Antibody variants against a CENP-V/GFA domain-containing protein

The target was a CENP-V/GFA domain-containing protein from Ascomycota.

Target sequence: MAKGSCMCGQIGYEYTGEPATTALCHCTDCQKWTGAAYTSNVVVPRTSFKVTKGSPKDYDAVGASGKINKHWFCGTCGSSLYTELEIMPDVTCVKSGGLDGGAANHDIKVEVG

Starting antibody Fv, with its heavy chain (HC) and light chain (LC) each numbered sequentially: VH: QVQLQESGPGLVKPSETLSLTCTVSGFSVSGNDLHWVRQAPGKGLEWLGVIYSSGRTTYNTPFTSRLTISVDTSKNQFSLKLSSVTAADTAVYYCARELDFALDHWGQGTLVTVSS VL: EIVLTQSPDFQSVTPKEKVTITCRASQSVLNLVHWYQQKPDQSPKLLIKHAKTLASGIPSRFSGSGSGTDFTLTINSLEAEDAATYYCQQSLWLLKTFGQGTKLEIK

Folding the sequences together gives this model.
Amino acid sequence: MAKGSCMCGQIGYEYTGEPATTALCHCTDCQKWTGAAYTSNVVVPRTSFKVTKGSPKDYDAVGASGKINKHWFCGTCGSSLYTELEIMPDVTCVKSGGLDGGAANHDIKVEVG
Amino acid sequence: QVQLQESGPGLVKPSETLSLTCTVSGFSVSGNDLHWVRQAPGKGLEWLGVIYSSGRTTYNTPFTSRLTISVDTSKNQFSLKLSSVTAADTAVYYCARELDFALDHWGQGTLVTVSS
Amino acid sequence: EIVLTQSPDFQSVTPKEKVTITCRASQSVLNLVHWYQQKPDQSPKLLIKHAKTLASGIPSRFSGSGSGTDFTLTINSLEAEDAATYYCQQSLWLLKTFGQGTKLEIK
């Protein structure tokens, strides 16, 4: 089981079990949303992920096909928490920087973008 | 109506550079991920590489030293250059557009024969 | 490199029968497997995207299933025009790969 939170601590979340994969995403939406050169992601089954504290806010980025990439963040401190892609409905993409212990605990298996 | 069309010489001499252009319509090369795929006669599909909307390129391992994919936004085209060709590079070459990770539209293909 | 292994390599089939083609990935590719149909002397055509979603204009007799490493393309009541070579493709990993192809012929 892994736990994470936003910077201010108002939002908490967790996932159970092993990730389906871990990935860096170099796409420009990830760059714009986080202000970083890429995002580091732990991809987990959606059923194994839950918000345990607080209520994150969402923003829908619309791709060229009209498909939605829903971005979840803390409305108070702005921390990027996780995304939900319409084309991958069975998984949640957790931004590993918000996990307890930080991103360094997750070996990257995939790069995209 | 999304369309892609390959063009270029059908015959290339060994050791020279194979150069192809894909002209697209119904969408802009800007903001799209664009692929090259080839098929040797009687063989399966071989992915060559992609140029992402960011301008980043990724090439399949056997081609990293010989392949260049580039975009010309003013002509709404992207191109392939494959240097130092041999008879093993004889194939039908396809350009394709990626949407949501799938290659949803393909060009008609152009046969390139490497022969002296 | 992620290897996609299709089965069978070829199959001779009678019209109206159900046809199943499998694709096995050497590592998980989530749901990012796509199926293409290639008729003789034609370019490939997208049939199924994201393992299960029918591409625009594809007849409902085609369907896809699977996730992770094991994927299946099904043609439910084969038509003569379905004689073609079928390829699976994964797009999760940085280097995209195709399966070796499955050729369907009409008996």

All structures and binding outcomes here are computed predictions, with no laboratory measurements behind them.

Design 1. The replacement LC L94->S changed a CDR-L3 leucine that only grazed target E111. It was predicted to improve binding greatly over the starting design, and the variant became the baseline. The serine formed a hydrogen bond to the backbone of target E111, although LC L30 lost contact with target M88. A small polar side chain probably suited this stretch of backbone better than leucine, whose side chain cannot form hydrogen bonds.

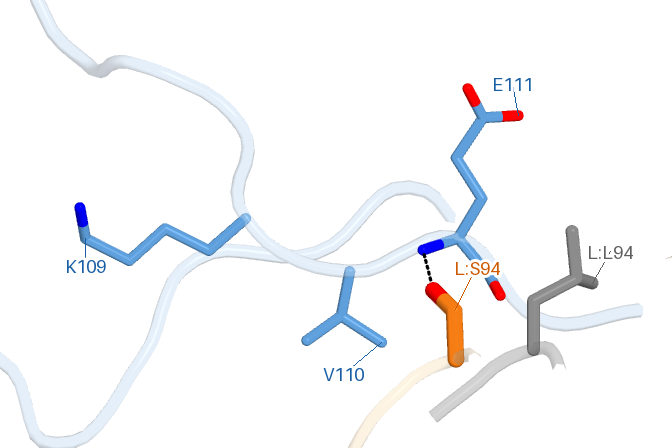
LC L94->S beside target K109, V110 and E111, with the old side chain in gray, the new one in orange and target residues in blue. Throughout, dashed lines are the polar contacts of just the one model drawn; the text follows the consensus of the predictions, so the two can differ.

Design 2. In CDR-H2, HC Y52->V put a short, branched side chain in place of a tyrosine that lay against target G113. Binding was predicted to be severely impaired, and the baseline was kept. No reliable pose emerged, so the new contacts were unknown. Valine may have been too short to fill the space the ring had occupied.

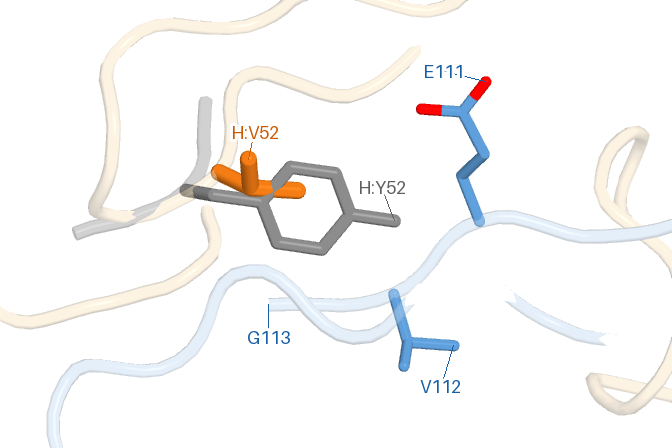
HC Y52->V with target E111, V112 and G113.

Design 3. HC Y52->R was combined with LC N31->Y. The old HC tyrosine touched target G113, while the asparagine, in CDR-L1, hydrogen-bonded to the backbone of target I87. The pair was predicted to impair binding greatly and was dropped. The complex could not be modelled with confidence. Losing either the ring contact or the backbone bond could have mattered, but their effects could not be separated.

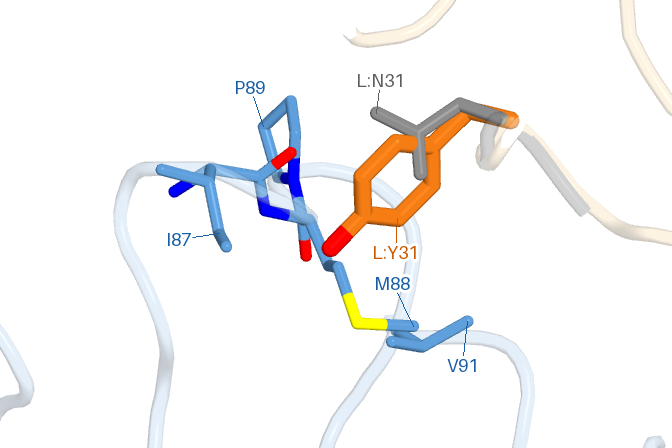
LC N31->Y, overlaid on the baseline pose, with target I87, M88, P89 and V91.

Design 4. LC H50->A trimmed a CDR-L2 histidine that rested on target I87. This was predicted to improve binding and was carried forward alongside LC S94. Alanine still reached target I87, and contacts appeared elsewhere: HC S54 with target H26, HC R56 with target E111, and HC L99 with target A64. A methyl group apparently sufficed beside the hydrophobic isoleucine, and removing the larger, polar ring may have let the HC settle closer.

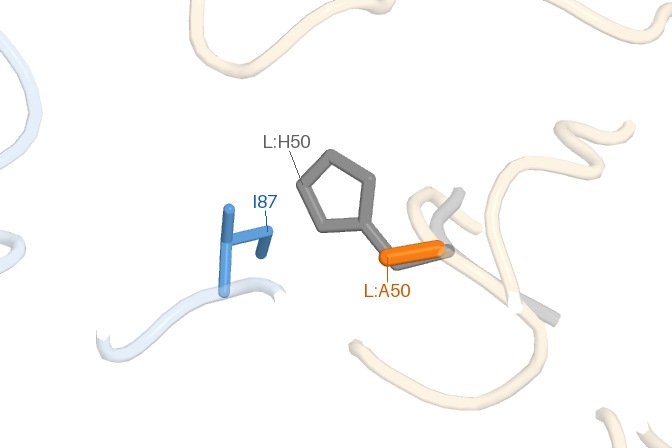
LC H50->A with target I87.

Design 5. LC L92->W enlarged a CDR-L3 residue that had only marginal contact with target T21 and V110. A large predicted impairment of binding left the baseline unchanged. Tryptophan reached target A20, T21, V43 and M88, but LC L30 lost target M88 and LC W93 lost target T21. The bulky ring seemed to compete with its neighbours for the same surface, so its added contacts came at their expense.

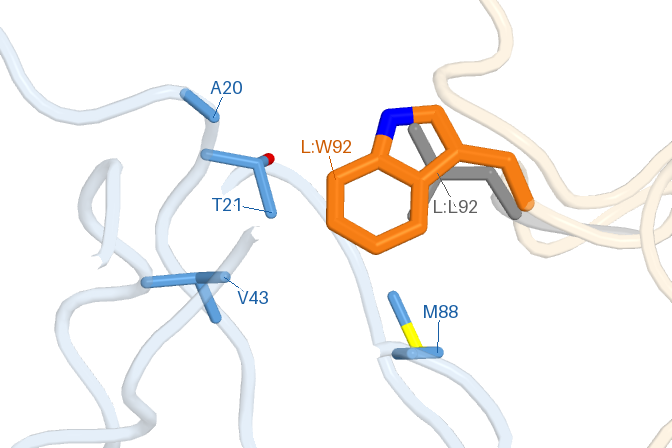
LC L92->W with target A20, T21, V43 and M88.

Design 6. One position along, LC W93->Y exchanged a tryptophan lying against target T21 and V110 for a smaller aromatic residue. The replacement was predicted to impair binding, so tryptophan stayed. Tyrosine held on to target V110 but lost T21, suggesting that the broader indole ring was needed to span both.

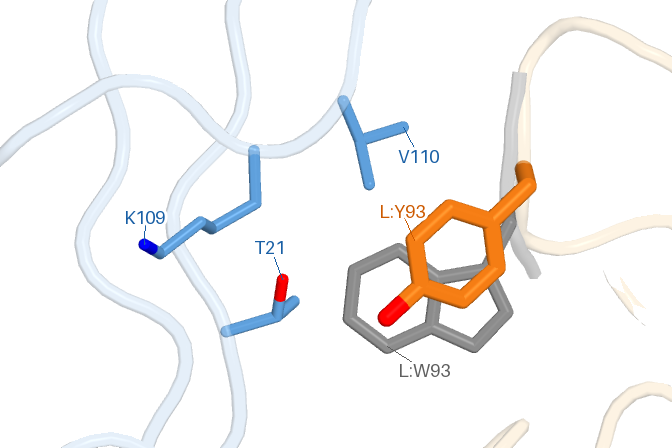
LC W93->Y with target T21, K109 and V110.

Design 7. HC D100->S altered a CDR-H3 aspartate that hydrogen-bonded to target S65 and leaned on target I87. It was predicted to impair binding sharply and was not kept. There was no trustworthy pose from which to read contacts. Serine can also form hydrogen bonds, so the aspartate's longer reach or negative charge may have been what counted.

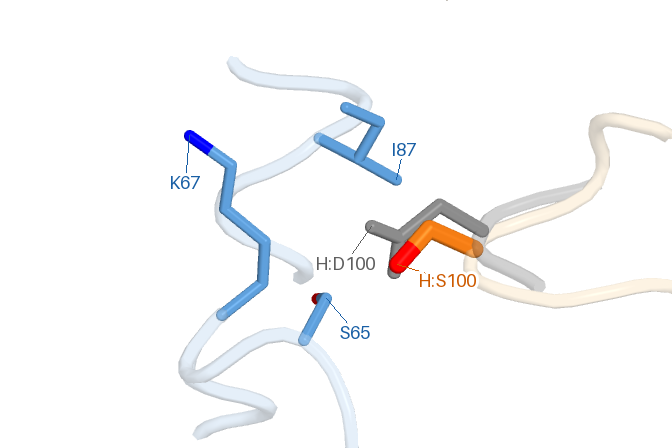
HC D100->S, overlaid on the baseline pose, with target S65, K67 and I87.

Design 8. LC A50->R and LC S94->F enlarged two small residues together: the alanine against target I87 and the serine bonded to the backbone of target E111. Predicted binding was greatly impaired, and the baseline stood. The antibody's placement was too uncertain to assign contacts. Arginine may have crowded the isoleucine, and phenylalanine has no hydroxyl to offer the backbone, but neither replacement was tested alone.

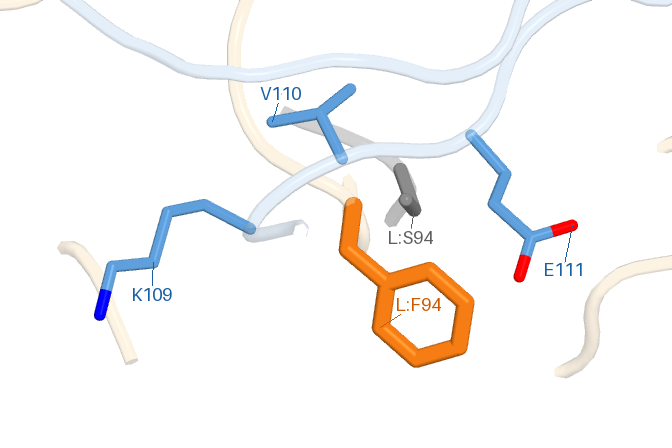
LC S94->F with target K109, V110 and E111.

Design 9. HC R56->Y in CDR-H2 came with LC T53->E in CDR-L2. The arginine had touched target H26 and E111, forming a salt bridge with the latter and a hydrogen bond to the backbone of target G113. The threonine had only brushed target K67 and I87. Together the replacements were predicted to improve binding, and both entered the baseline. Tyrosine lay against target H26 and E111 and hydrogen-bonded to E111, while the new glutamate formed a salt bridge with target K67. HC D100 also gained contact with that lysine. The new charge pair plausibly helped while tyrosine covered much of the arginine's role, though neither could be credited separately.

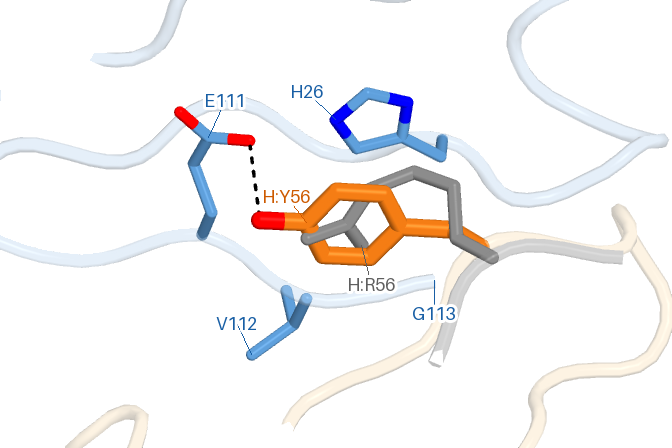
HC R56->Y with target H26, E111, V112 and G113.

Design 10. HC Y56->D swapped that tyrosine, with its contacts to target H26 and E111, for a short acidic residue. This was predicted to impair binding heavily, and tyrosine was retained. Aspartate still touched target H26, but it lost the hydrogen bond and brought a negative charge close to target E111. HC S54 also lost its bond to the backbone of target G113. Charge repulsion and these losses probably outweighed new contacts made by HC D33 and HC Y52.

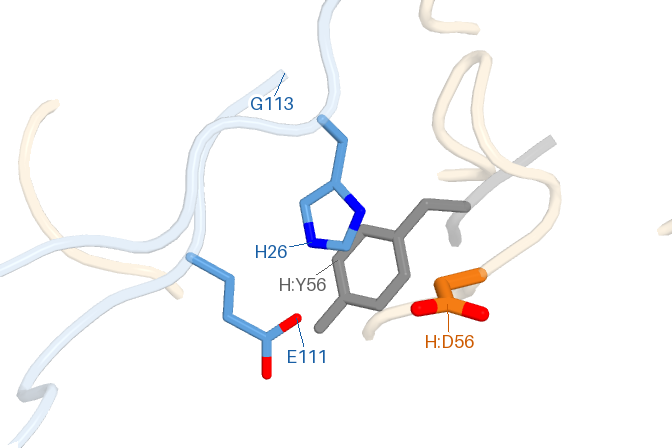
HC Y56->D with target H26, E111 and G113.

Design 11. HC S53->G in CDR-H2 was paired with HC L99->I in CDR-H3. The serine scarcely reached target T28, whereas the leucine sat against target A64 and S65. The combination was predicted to impair binding and was set aside. Glycine remained at the fringe of target T28, and isoleucine kept only target S65. HC S54 shifted its backbone bond from target G113 to H26, and LC L30 regained target M88. Either a more flexible loop or a poorer fit from isoleucine's different branching could have been responsible.

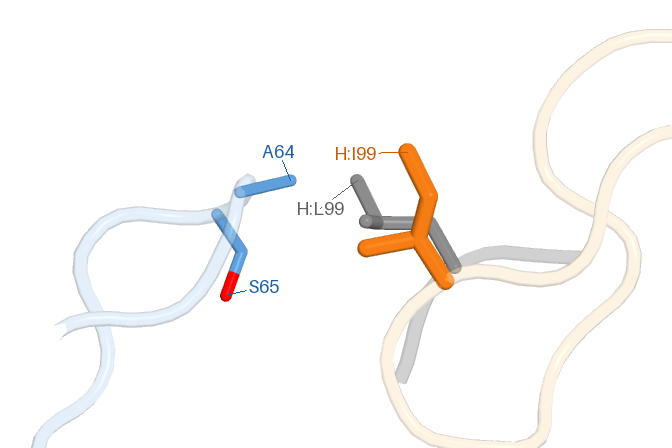
HC L99->I with target A64 and S65.

Design 12. LC E53->F put an uncharged ring where glutamate had paired with target K67. Binding was predicted to be strongly impaired, so glutamate remained. Phenylalanine lay against target K67 and I87 but could not form the salt bridge. HC D100 lost target K67, LC W93 lost target T21, and HC S54 lost its bond to target G113, despite gains by HC D33 and HC Y52. Opposite charge appeared more useful here than hydrophobic surface.

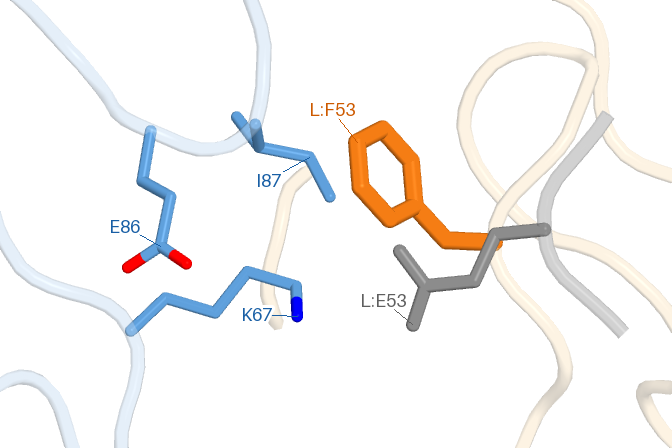
LC E53->F with target K67, E86 and I87.

Design 13. HC Y52->R was made alone, at a tyrosine that by now touched target V112 and G113. It was predicted to impair binding greatly and was not adopted. Arginine contacted target H26 and V112 and hydrogen-bonded to the backbone of target E111. HC D33 and HC S53 gained bonds to the target backbone, while HC S54 lost its own. These contacts did not readily explain so large an effect. Taken with the valine variant, the result suggested a preference for a flat, uncharged ring.

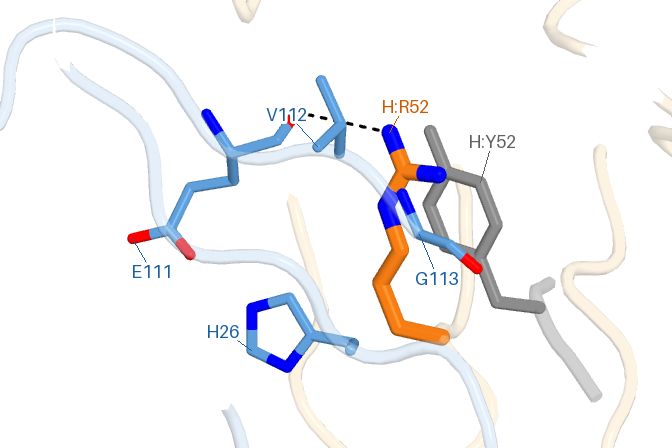
HC Y52->R with target H26, E111, V112 and G113.

Design 14. LC W93->Y was tried on the current baseline, where tryptophan touched target T21, K109 and V110. This time the predicted impairment of binding was large, and tryptophan again stayed. Tyrosine retained only target V110, and HC S54 lost its bond to target G113. The smaller ring may have cost more here because the tryptophan had been covering more of the target.

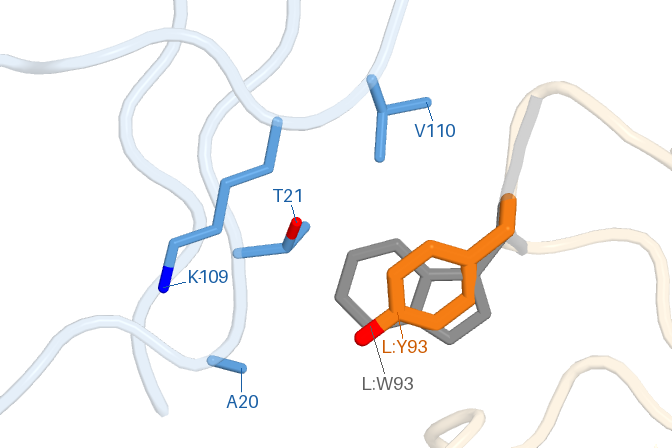
LC W93->Y with target A20, T21, K109 and V110.

Design 15. LC L30->Y changed a CDR-L1 leucine nestled against target A20 and V91. The variant was predicted to impair binding, leaving the baseline in place. Tyrosine kept those contacts and added target D90, but HC D100 lost target I87 and LC S94 lost its bond to the backbone of target E111. Making room for the longer side chain may have shifted the antibody away from more useful interactions.

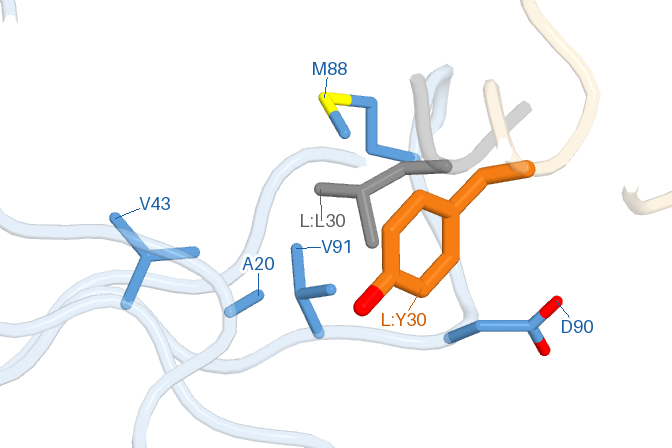
LC L30->Y with target A20, V43, M88, D90 and V91.

Design 16. HC S54->D added charge at a CDR-H2 serine that touched target H26 and hydrogen-bonded to the backbone of target G113. It was predicted to impair binding severely and was discarded. Aspartate touched and hydrogen-bonded to target H26, and HC D33 and HC Y52 gained contacts. However, the bond to target G113 disappeared and LC W93 lost target T21. Serine's small hydroxyl can donate a hydrogen bond, which a carboxylate cannot, and this may explain the preference.

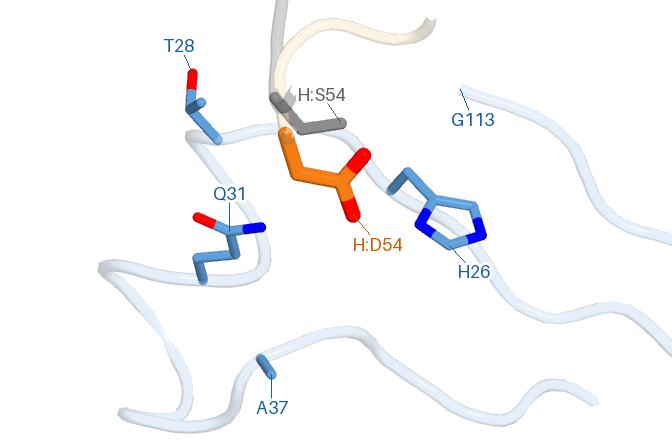
HC S54->D with target H26, T28, Q31, A37 and G113.

The best overall was design 9, which carried HC R56->Y, LC H50->A, LC T53->E and LC L94->S. Its interface was modelled with confidence, and together these replacements were predicted to improve binding greatly over the start.

Final sequence: VH: QVQLQESGPGLVKPSETLSLTCTVSGFSVSGNDLHWVRQAPGKGLEWLGVIYSSGYTTYNTPFTSRLTISVDTSKNQFSLKLSSVTAADTAVYYCARELDFALDHWGQGTLVTVSS VL: EIVLTQSPDFQSVTPKEKVTITCRASQSVLNLVHWYQQKPDQSPKLLIKAAKELASGIPSRFSGSGSGTDFTLTINSLEAEDAATYYCQQSLWSLKTFGQGTKLEIK

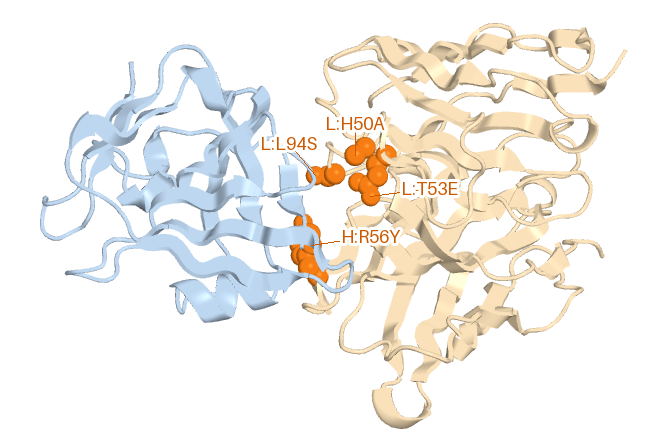
The whole final complex, with the target in pale blue, the antibody in pale orange and side chains that differ from the start as orange spheres.

Along target K109 to G113, the predictions favored aromatic rings accompanied by small hydrogen-bonding residues. LC W93 spanned target T21, K109 and V110, HC Y56 met target H26 and E111, and HC Y52 covered target V112 and G113. The serines LC S94 and HC S54 bonded to the target backbone.

Near target S65 and K67, they favored the acidic HC D100 and LC E53, with a small LC A50 against target I87 and a hydrophobic LC L30 on target A20 and V91. The modelled interface also included HC L99 on target A64 and S65, HC F101 and LC L32 around target M88, and LC N31 bonded to the backbone of target I87, although no design isolated their roles.

The predictions argued against acidic residues at HC 54 and 56, extra bulk at LC 30 and 92, a smaller ring at LC 93, and giving up the ring at HC 52 or the charge at HC 100 or LC 53. Added contacts often accompanied weaker predicted binding when they displaced existing ones.